The target is a eukaryotic UBC core domain-containing protein.

Target sequence: MRHWTGTIIGPPNTVHDGRIYTLKIYCDENYPNKPPQVRFETRVAMNGVSDTGVVDLQRFPLLASWNREDTMEKVLVVLRREMASPANRKLPQPQEGTIY

Starting nanobody, numbered sequentially along the chain: QVQLVESGGGPVEAGGSLRLSCAASGRTINKYVLAWFRQAPGKEREFLSVLVWRTGSTSIADSVKGRFTMSRDPAKITVYLQMNGLKPEDTAVYYCAASPNLYFILLDDGDEFSDWGQGTQVTVSS

Co-folded model of the target and the binder:
């Protein structure tokens, strides 16, 4: 059982710009055949992230069809890219730096 | 490419405080992310904190949260690591690292940082 901490820096030209988001990534023995469990520690409002910070990978098309070549880095890249999507780009955010 | 020079290390008694400095050379630091790491003898390099230069936003690793803080001085193009409540297990070489346009980090892996200082030794006596 392995634990990782990830960091995303919010993309420019969004309400997330310059914010630092810390995430916990949890890999059991089935990884990478099955996706990791992912949870934001830093509060964020975005589609696919619950009100407790849990990331529902099924809500992200590139992650929903998980395959063994996919990586934790890909999860971070996809989440950051989604912050800049039209649905999330201007979505009102919690106070910067607050945690769950 | 940015040159980084750490300073402020040295011996300190347990329970004491120390402020490390990392001076950066370069006018084009605006897109840089800066971080502090440490490496104790026989141990893997440990991530401590990260700062986005443009905004001053910071994050601190759980292992040192509440004791360590990171900050910057834009006039001196310098980042700091304030270390309080020091313990013998904090004894390590402390490194400053920087990368332009870094957008994500897996915090147990410093390979994503392109520029590194030479390090400054912190020795905490019991």
């Amino acid at each position: 059982m392995r634990h990782w901490t990830g960091t995303i820096i919010g993309p420019p030209n969004t309400v997330h710009d310059g914010r630092i988001y810390t995430l916990k990534i949890y890999c059991d023995e089935n990884y990478p055949n099955k996706p990791p469990q992912v949870r934001f520690e830093t509060r964020v409002a975005m589609n696919g992230v619950s009100d407790t910070g849990v990331v529902d990978l099924q809500r992200f098309p590139l992650l929903a069809s998980w395959n063994r070549e996919d990586t934790m880095e890909k999860v971070l890249v996809v989440l950051r890219r989604e912050m800049a999507s039209p649905a999330n780009r201007k979505l009102p955010q919690p106070q910067e730096g607050t945690i769950y | 490419q940015v040159q980084l020079v750490e300073s402020g290390g040295g011996p300190v008694e347990a329970g004491g405080s120390l402020r490390l400095s990392c001076a950066a050379s370069g006018r084009t630091i605006n897109k840089y992310v800066l971080a502090w790491f440490r490496q104790a003898p026989g141990k893997e390099r440990e991530f401590l904190s990260v700062l986005v230069w443009r905004t001053g936003s910071t994050s601190i690793a759980d292992s040192v949260k509440g004791r360590f803080t990171m900050s910057r001085d834009p006039a001196k193009i310098t980042v700091y690591l304030q270390m309080n409540g020091l313990k013998p297990e904090d004894t390590a070489v402390y490194y400053c690292a920087a990368s332009p346009n870094l957008y994500f980090i897996l915090l147990d892996d410093g390979d994503e940082f392109s520029d590194w200082g030479q390090g400054t030794q912190v020795t905490v006596s019991s």

All structures and binding effects described here come from prediction, and none has been measured.

## I105T

What happens when I105, in the binder's CDR3 loop, becomes a more polar threonine? The predicted effect is neutral. Both residues form a backbone-to-backbone hydrogen bond with target T7, which needs no particular side chain and may explain the tolerance. The starting design remains the parent sequence, the one on which the next mutant is built.

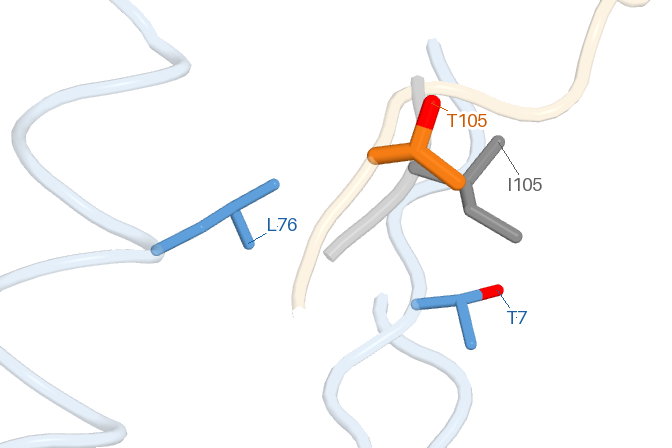
I105T near target T7 and L76, with the old side chain in gray, the new one in orange and target residues in blue. Throughout, dashed lines are the polar contacts of just the one model drawn; the text goes by what most predictions agree on, which may be fewer bonds.

## Y103M

How does a flexible methionine compare with the aromatic Y103 in CDR3? The calculation favors neither. Tyrosine lies against target R80 and makes a backbone hydrogen bond with target I9. Methionine loses that bond but touches target V77 as well as R80, possibly an even trade. The mutation is not kept.

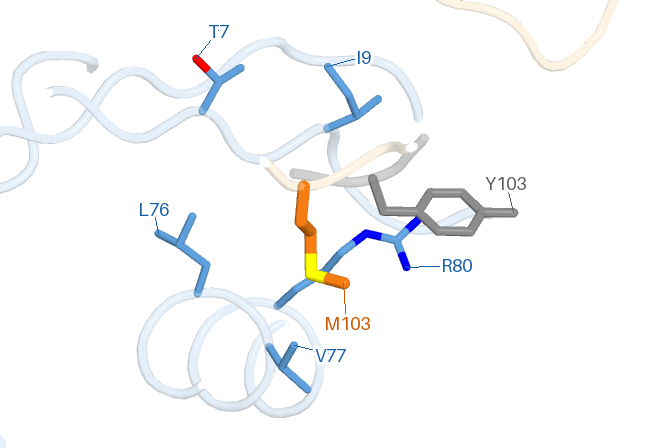
Y103M among target T7, I9, L76, V77 and R80.

## S57W+L107S

What if S57 in CDR2 grows to tryptophan while L107 in CDR3 shrinks to serine? The predicted effect is negative. S57 hydrogen-bonds to the target's G18 backbone and E96 and rests against its I20, whereas W57 keeps only the I20 contact. S107 loses the leucine's backbone bond and packing with target T5, and binder V50 and V52 come away from I20. Either mutation could be responsible, and both are dropped.

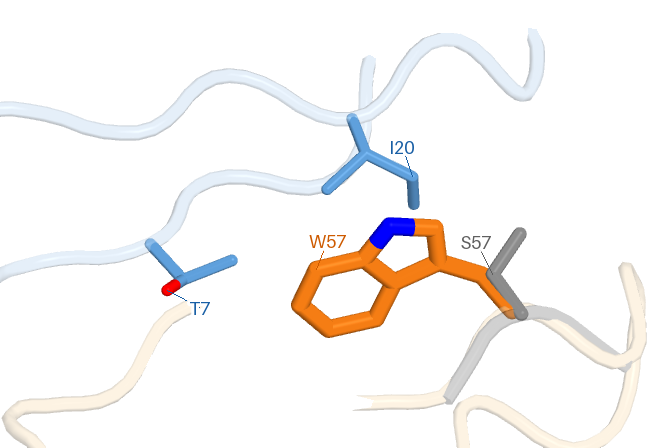
S57W near target T7 and I20, with the old binder laid onto the new pose.

## S57W+F104M

How does the same tryptophan fare alongside methionine in place of CDR3's F104? This mutant is strongly disfavored by the calculation. In the parent sequence, F104 lies against the target's helical residues E73, L76 and V77. The mutant cannot be placed reliably on the target, so its contacts offer no explanation. The bulky W57 is a suspect, being common to both disfavored pairs, but it is not tested alone. The parent sequence stands.

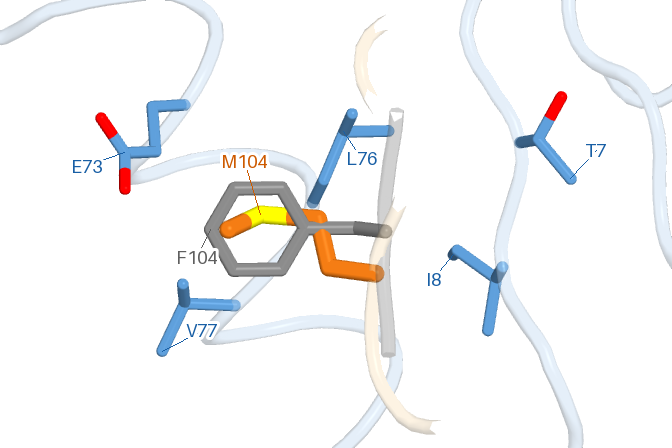
F104M with target T7, I8, E73, L76 and V77.

## I105F+L106F

What do two adjacent phenylalanines do in CDR3, replacing I105 and L106? Their predicted effect is positive. F105 keeps the backbone bond to target T7 and adds packing against the strand residues T7 and I9. F106 retains the leucine's contacts with target E73 and L76 and also reaches G6, I25 and M72. The larger rings plausibly cover more nonpolar surface, though this pair cannot show which matters more. Both enter the parent sequence.

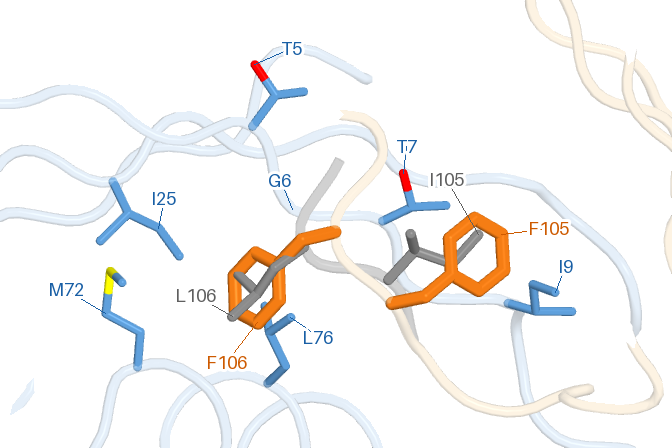
I105F+L106F amid target G6, T7, I9, I25, M72 and L76.

## T55S

Does it matter if T55 in CDR2 loses a methyl group to become serine? It does, and the mutation is favored by the calculation. Both residues hydrogen-bond to the backbone of target G18, but serine also settles against that glycine. The smaller side chain may allow a closer fit where the target has no side chain of its own. S55 is carried forward.

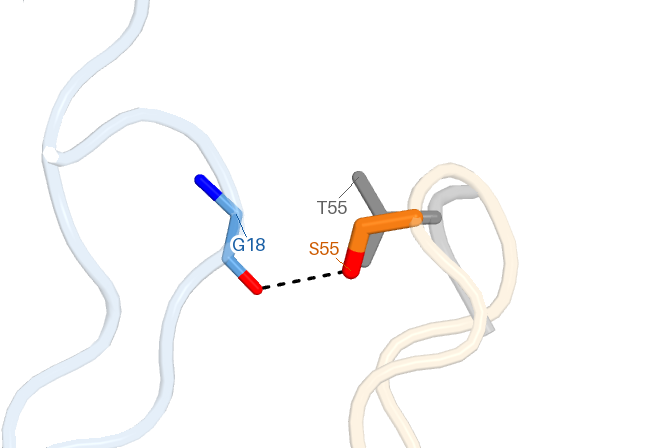
T55S beside target G18.

## R54W+F106L

What follows when R54 in CDR2 becomes tryptophan and F106 returns to leucine? The prediction is essentially unchanged. Binder position 54 exchanges a salt bridge with target D17 for packing against I9. L106 touches only target M72, where the ring also meets G6, E73 and L76. The mutations may offset each other, or each may matter little. Neither is adopted.

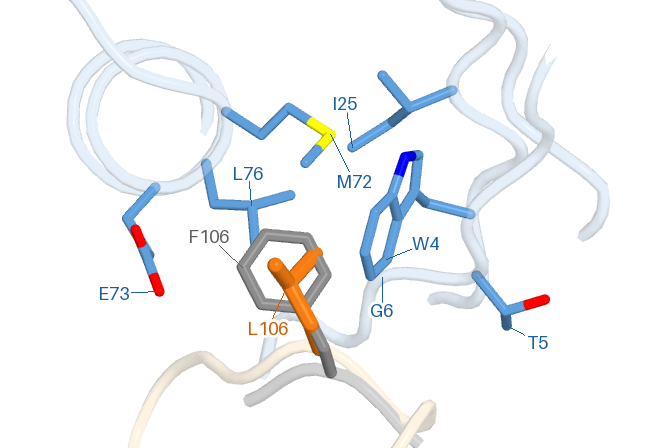
F106L near target W4, G6, M72, E73 and L76.

## S59V

How does the design respond to a nonpolar valine in place of S59 in CDR2? The calculation is indifferent. Valine preserves the serine's contact with target I20 and adds one with the strand residue T22. An extra contact evidently need not improve predicted binding, and S59 stays.

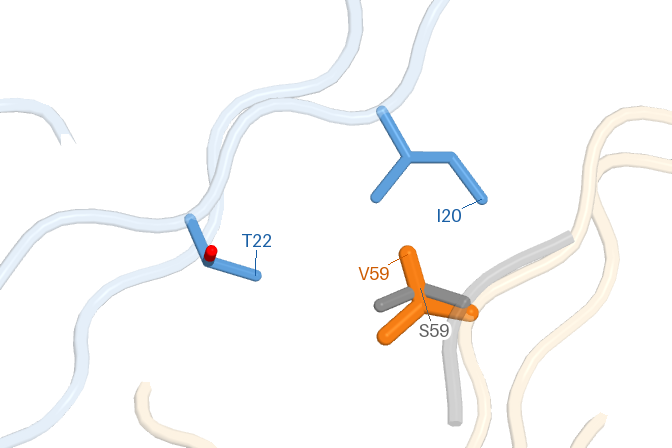
S59V beside target I20 and T22.

## Y103E

What does a negative charge do in CDR3, with glutamate replacing Y103? The predicted effect is positive. Glutamate keeps the backbone bond to target I9 and the packing against R80, and adds a salt bridge to that arginine. Elsewhere, binder R54 gains a hydrogen bond to the backbone of target G10. Since methionine also touches R80 without benefit, charge pairing is the likely advantage. E103 joins the parent sequence.

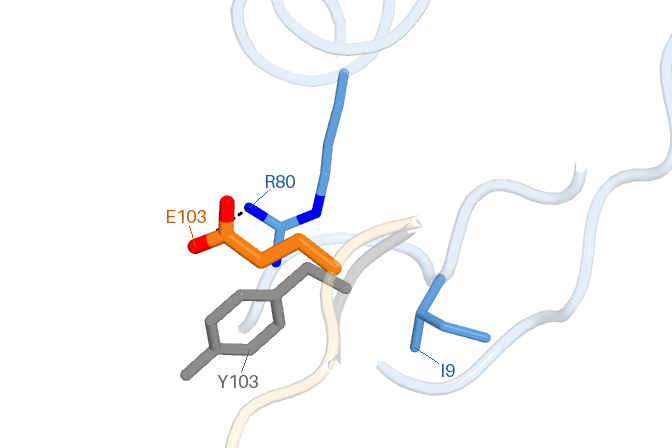
Y103E with target I9 and R80.

## E103Y+E112G

What if E103 reverts to tyrosine while E112, further along CDR3, becomes glycine? The pair is disfavored by the calculation. The salt bridge to target R80 disappears, as does the bond between binder R54 and target G10. Position 112 has no lasting contact with the target in either form. Together with the previous mutant, this points to the loss of E103, although an effect of glycine on the loop is not excluded. Both glutamates stay.

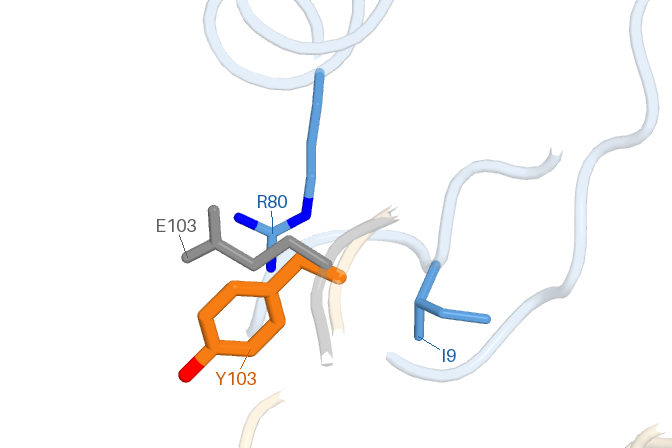
E103Y with target I9 and R80.

## R54Y+F104V

How does tyrosine at R54 in CDR2 combine with valine at F104 in CDR3? The net predicted effect is neutral. Y54 replaces the salt bridge to target D17 with a hydrogen bond, and bonds to the backbone of G18, which it also touches, instead of G10. V104 keeps contact with target I8, L76 and V77 while exchanging E73 for R80. Each position seems to find a comparable set of partners, and the parent sequence is unchanged.

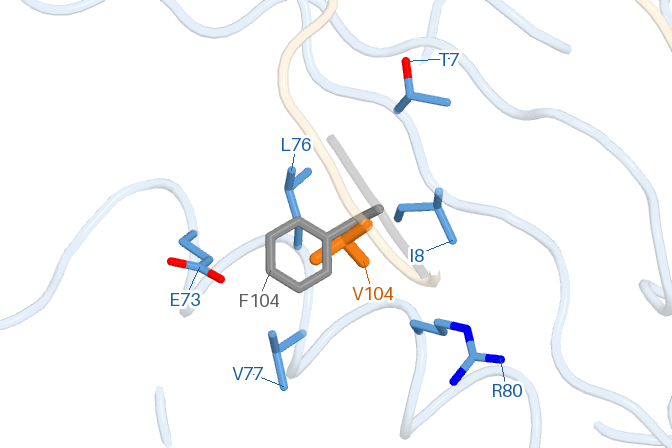
F104V among target I8, E73, L76, V77 and R80.

## F105I

What happens if F105 alone goes back to isoleucine? Here the predicted effect is negative. Isoleucine still touches target T7 and keeps the backbone bond, so its own contacts do not explain the result. The losses lie elsewhere: binder R54 no longer bonds to target G10, and binder F106 and L107 lose their packing against target G6 and T5, respectively. The ring may help seat the surrounding interface, and it is retained.

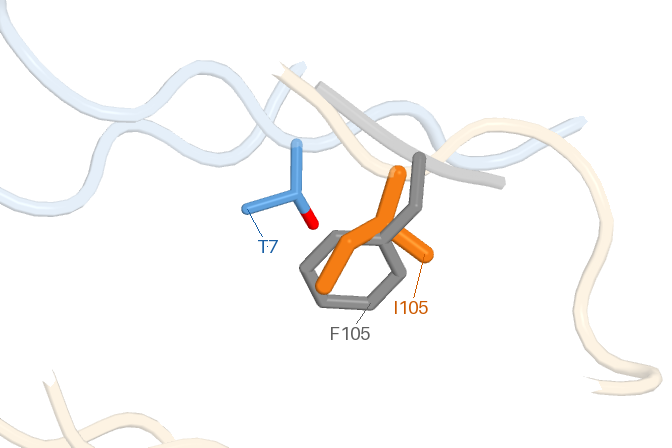
F105I beside target T7.

## R54N

How does a shorter, uncharged asparagine compare with R54 in CDR2? Neither is favored by the calculation. Arginine bonds to the target's G10 backbone and pairs with its D17, while asparagine makes no persistent contact. Those polar interactions may contribute little overall, perhaps because water competes for them. The parent sequence keeps R54.

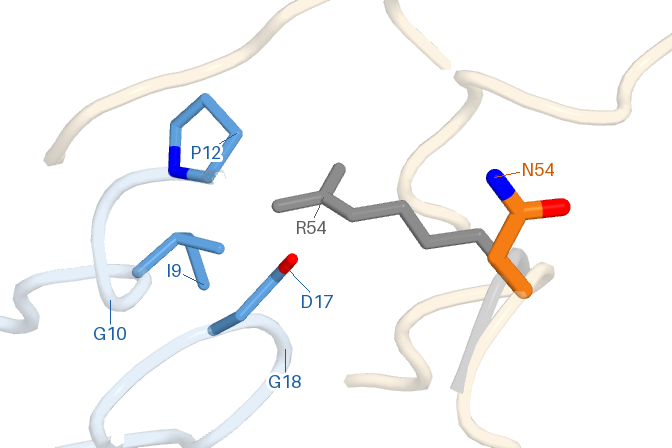
R54N near target I9, G10, P12, D17 and G18.

## F106L

What does returning F106 to leucine do on its own? Its predicted effect is negligible. Leucine touches only target E73, giving up G6, M72 and L76, and binder D109 comes near the like-charged E73. The contacts would suggest a penalty, so they do not explain this outcome. Compared with F105I, the result suggests that F105 is the more important of the two rings introduced together. F106 remains in place.

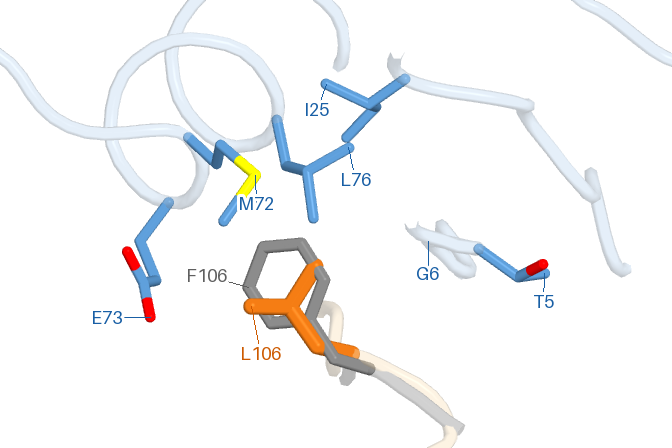
F106L amid target G6, I25, M72, E73 and L76.

## F104K

What if a positively charged lysine replaces the ring of F104 in CDR3? The calculation shows no clear preference. Lysine loses contact with target I8 and V77, but still lies along E73 and L76 and forms a salt bridge with E73. Binder E112 also approaches that negative charge. The new attraction may balance the lost packing and added repulsion. The mutation is not taken forward.

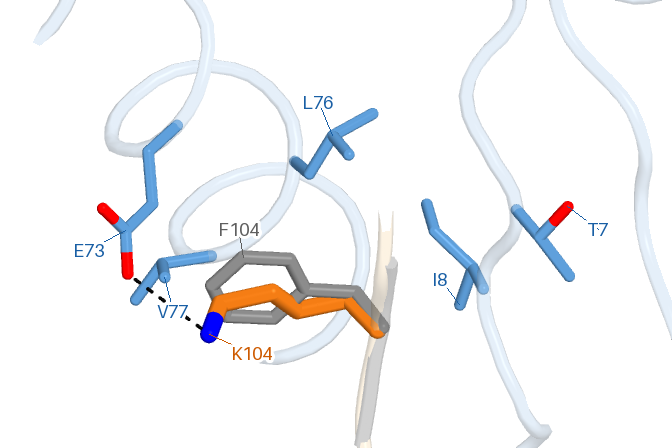
F104K near target I8, E73, L76 and V77.

## S57I

How does a branched, nonpolar isoleucine fare in place of S57 in CDR2? The predicted effect is neutral. The hydrogen bonds to target G18 and E96 give way to packing against R19, I20 and E96. Those bonds therefore appear replaceable, and if tryptophan is at fault in the earlier pairs, its bulk is the likelier cause. S57 is kept.

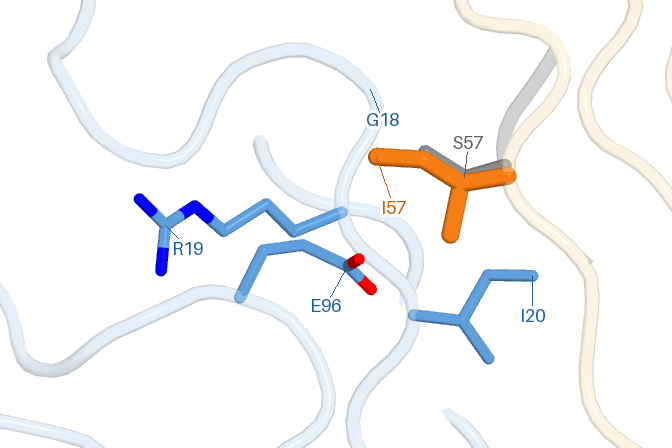
S57I among target G18, R19, I20 and E96.

## L102W

What comes of enlarging L102 in CDR3 to tryptophan? The predicted effect is strongly negative. Leucine only grazes target I9, while tryptophan presses against I9 and P12. Binder F105 and L107 gain some packing too, but in CDR2, V50 loses target I20 and R54 loses its bond to target G10. The large ring may shift how the two loops sit, though the contacts do not fully account for so large a penalty. L102 stays.

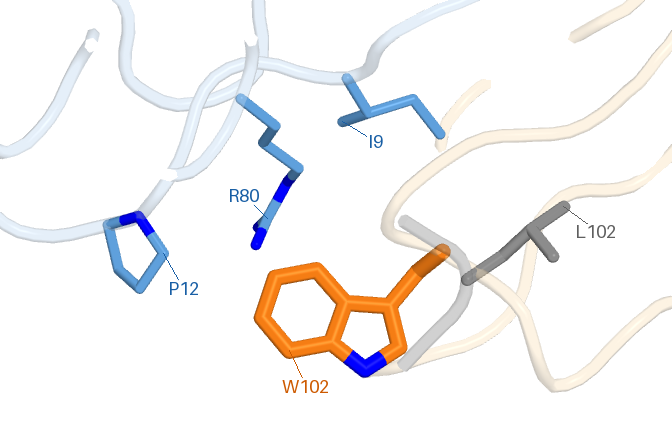
L102W near target I9, P12 and R80.

## R54S

What happens when R54 in CDR2 is cut down to serine? The mutant is neither favored nor disfavored by the calculation. Like asparagine, serine gives up the interactions with target G10 and D17 and finds no stable replacement. This supports the inference that the D17 salt bridge is dispensable. The parent sequence is left as it is.

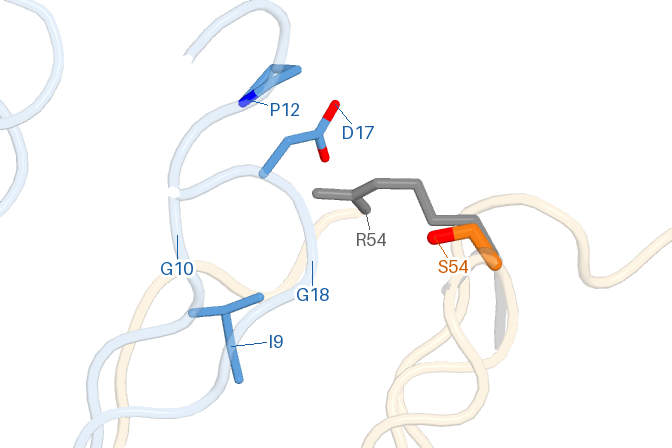
R54S near target I9, G10, P12, D17 and G18.

## What the predictions favor

The best design carries T55S+Y103E+I105F+L106F. It is strongly favored over the start by the calculation, and its interface is predicted with confidence.

Final sequence: QVQLVESGGGPVEAGGSLRLSCAASGRTINKYVLAWFRQAPGKEREFLSVLVWRSGSTSIADSVKGRFTMSRDPAKITVYLQMNGLKPEDTAVYYCAASPNLEFFFLDDGDEFSDWGQGTQVTVSS

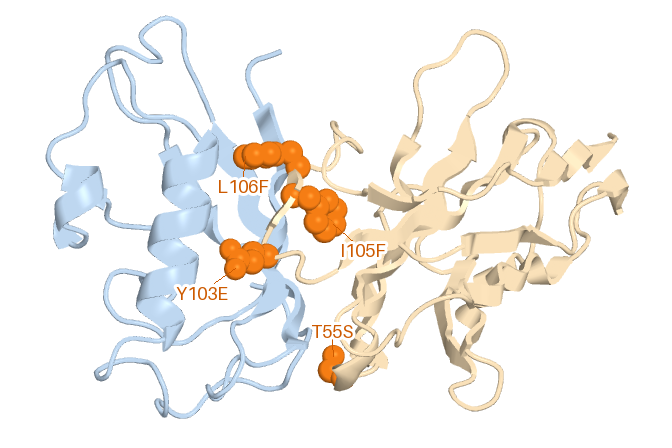
The final complex, with the target in pale blue, the binder in pale orange and the side chains of T55S+Y103E+I105F+L106F as orange spheres.

The predictions favor a binder whose CDR3 runs along the target's strand, with backbone hydrogen bonds from binder positions 103, 105 and 107 to target I9, T7 and T5. On that scaffold they prefer glutamate at 103, facing target R80, and phenylalanine at 105, over target T7. Binder positions 104 and 106 cover the target helix around E73 and L76 and are more forgiving. Phenylalanine suits both, but 106 accepts leucine, and 104 accepts lysine or, alongside R54Y, valine.

In CDR2, the calculation prefers a small serine at 55 against target G18, while binder V50, V52, S57 and S59 gather around target I20. Isoleucine at 57 and valine at 59 are tolerated without gain, and position 54 does not need its charge.

The predictions argue against tryptophan at 102, a return to isoleucine at 105 or tyrosine at 103, and, less certainly, tryptophan at 57, which appears only together with L107S or F104M.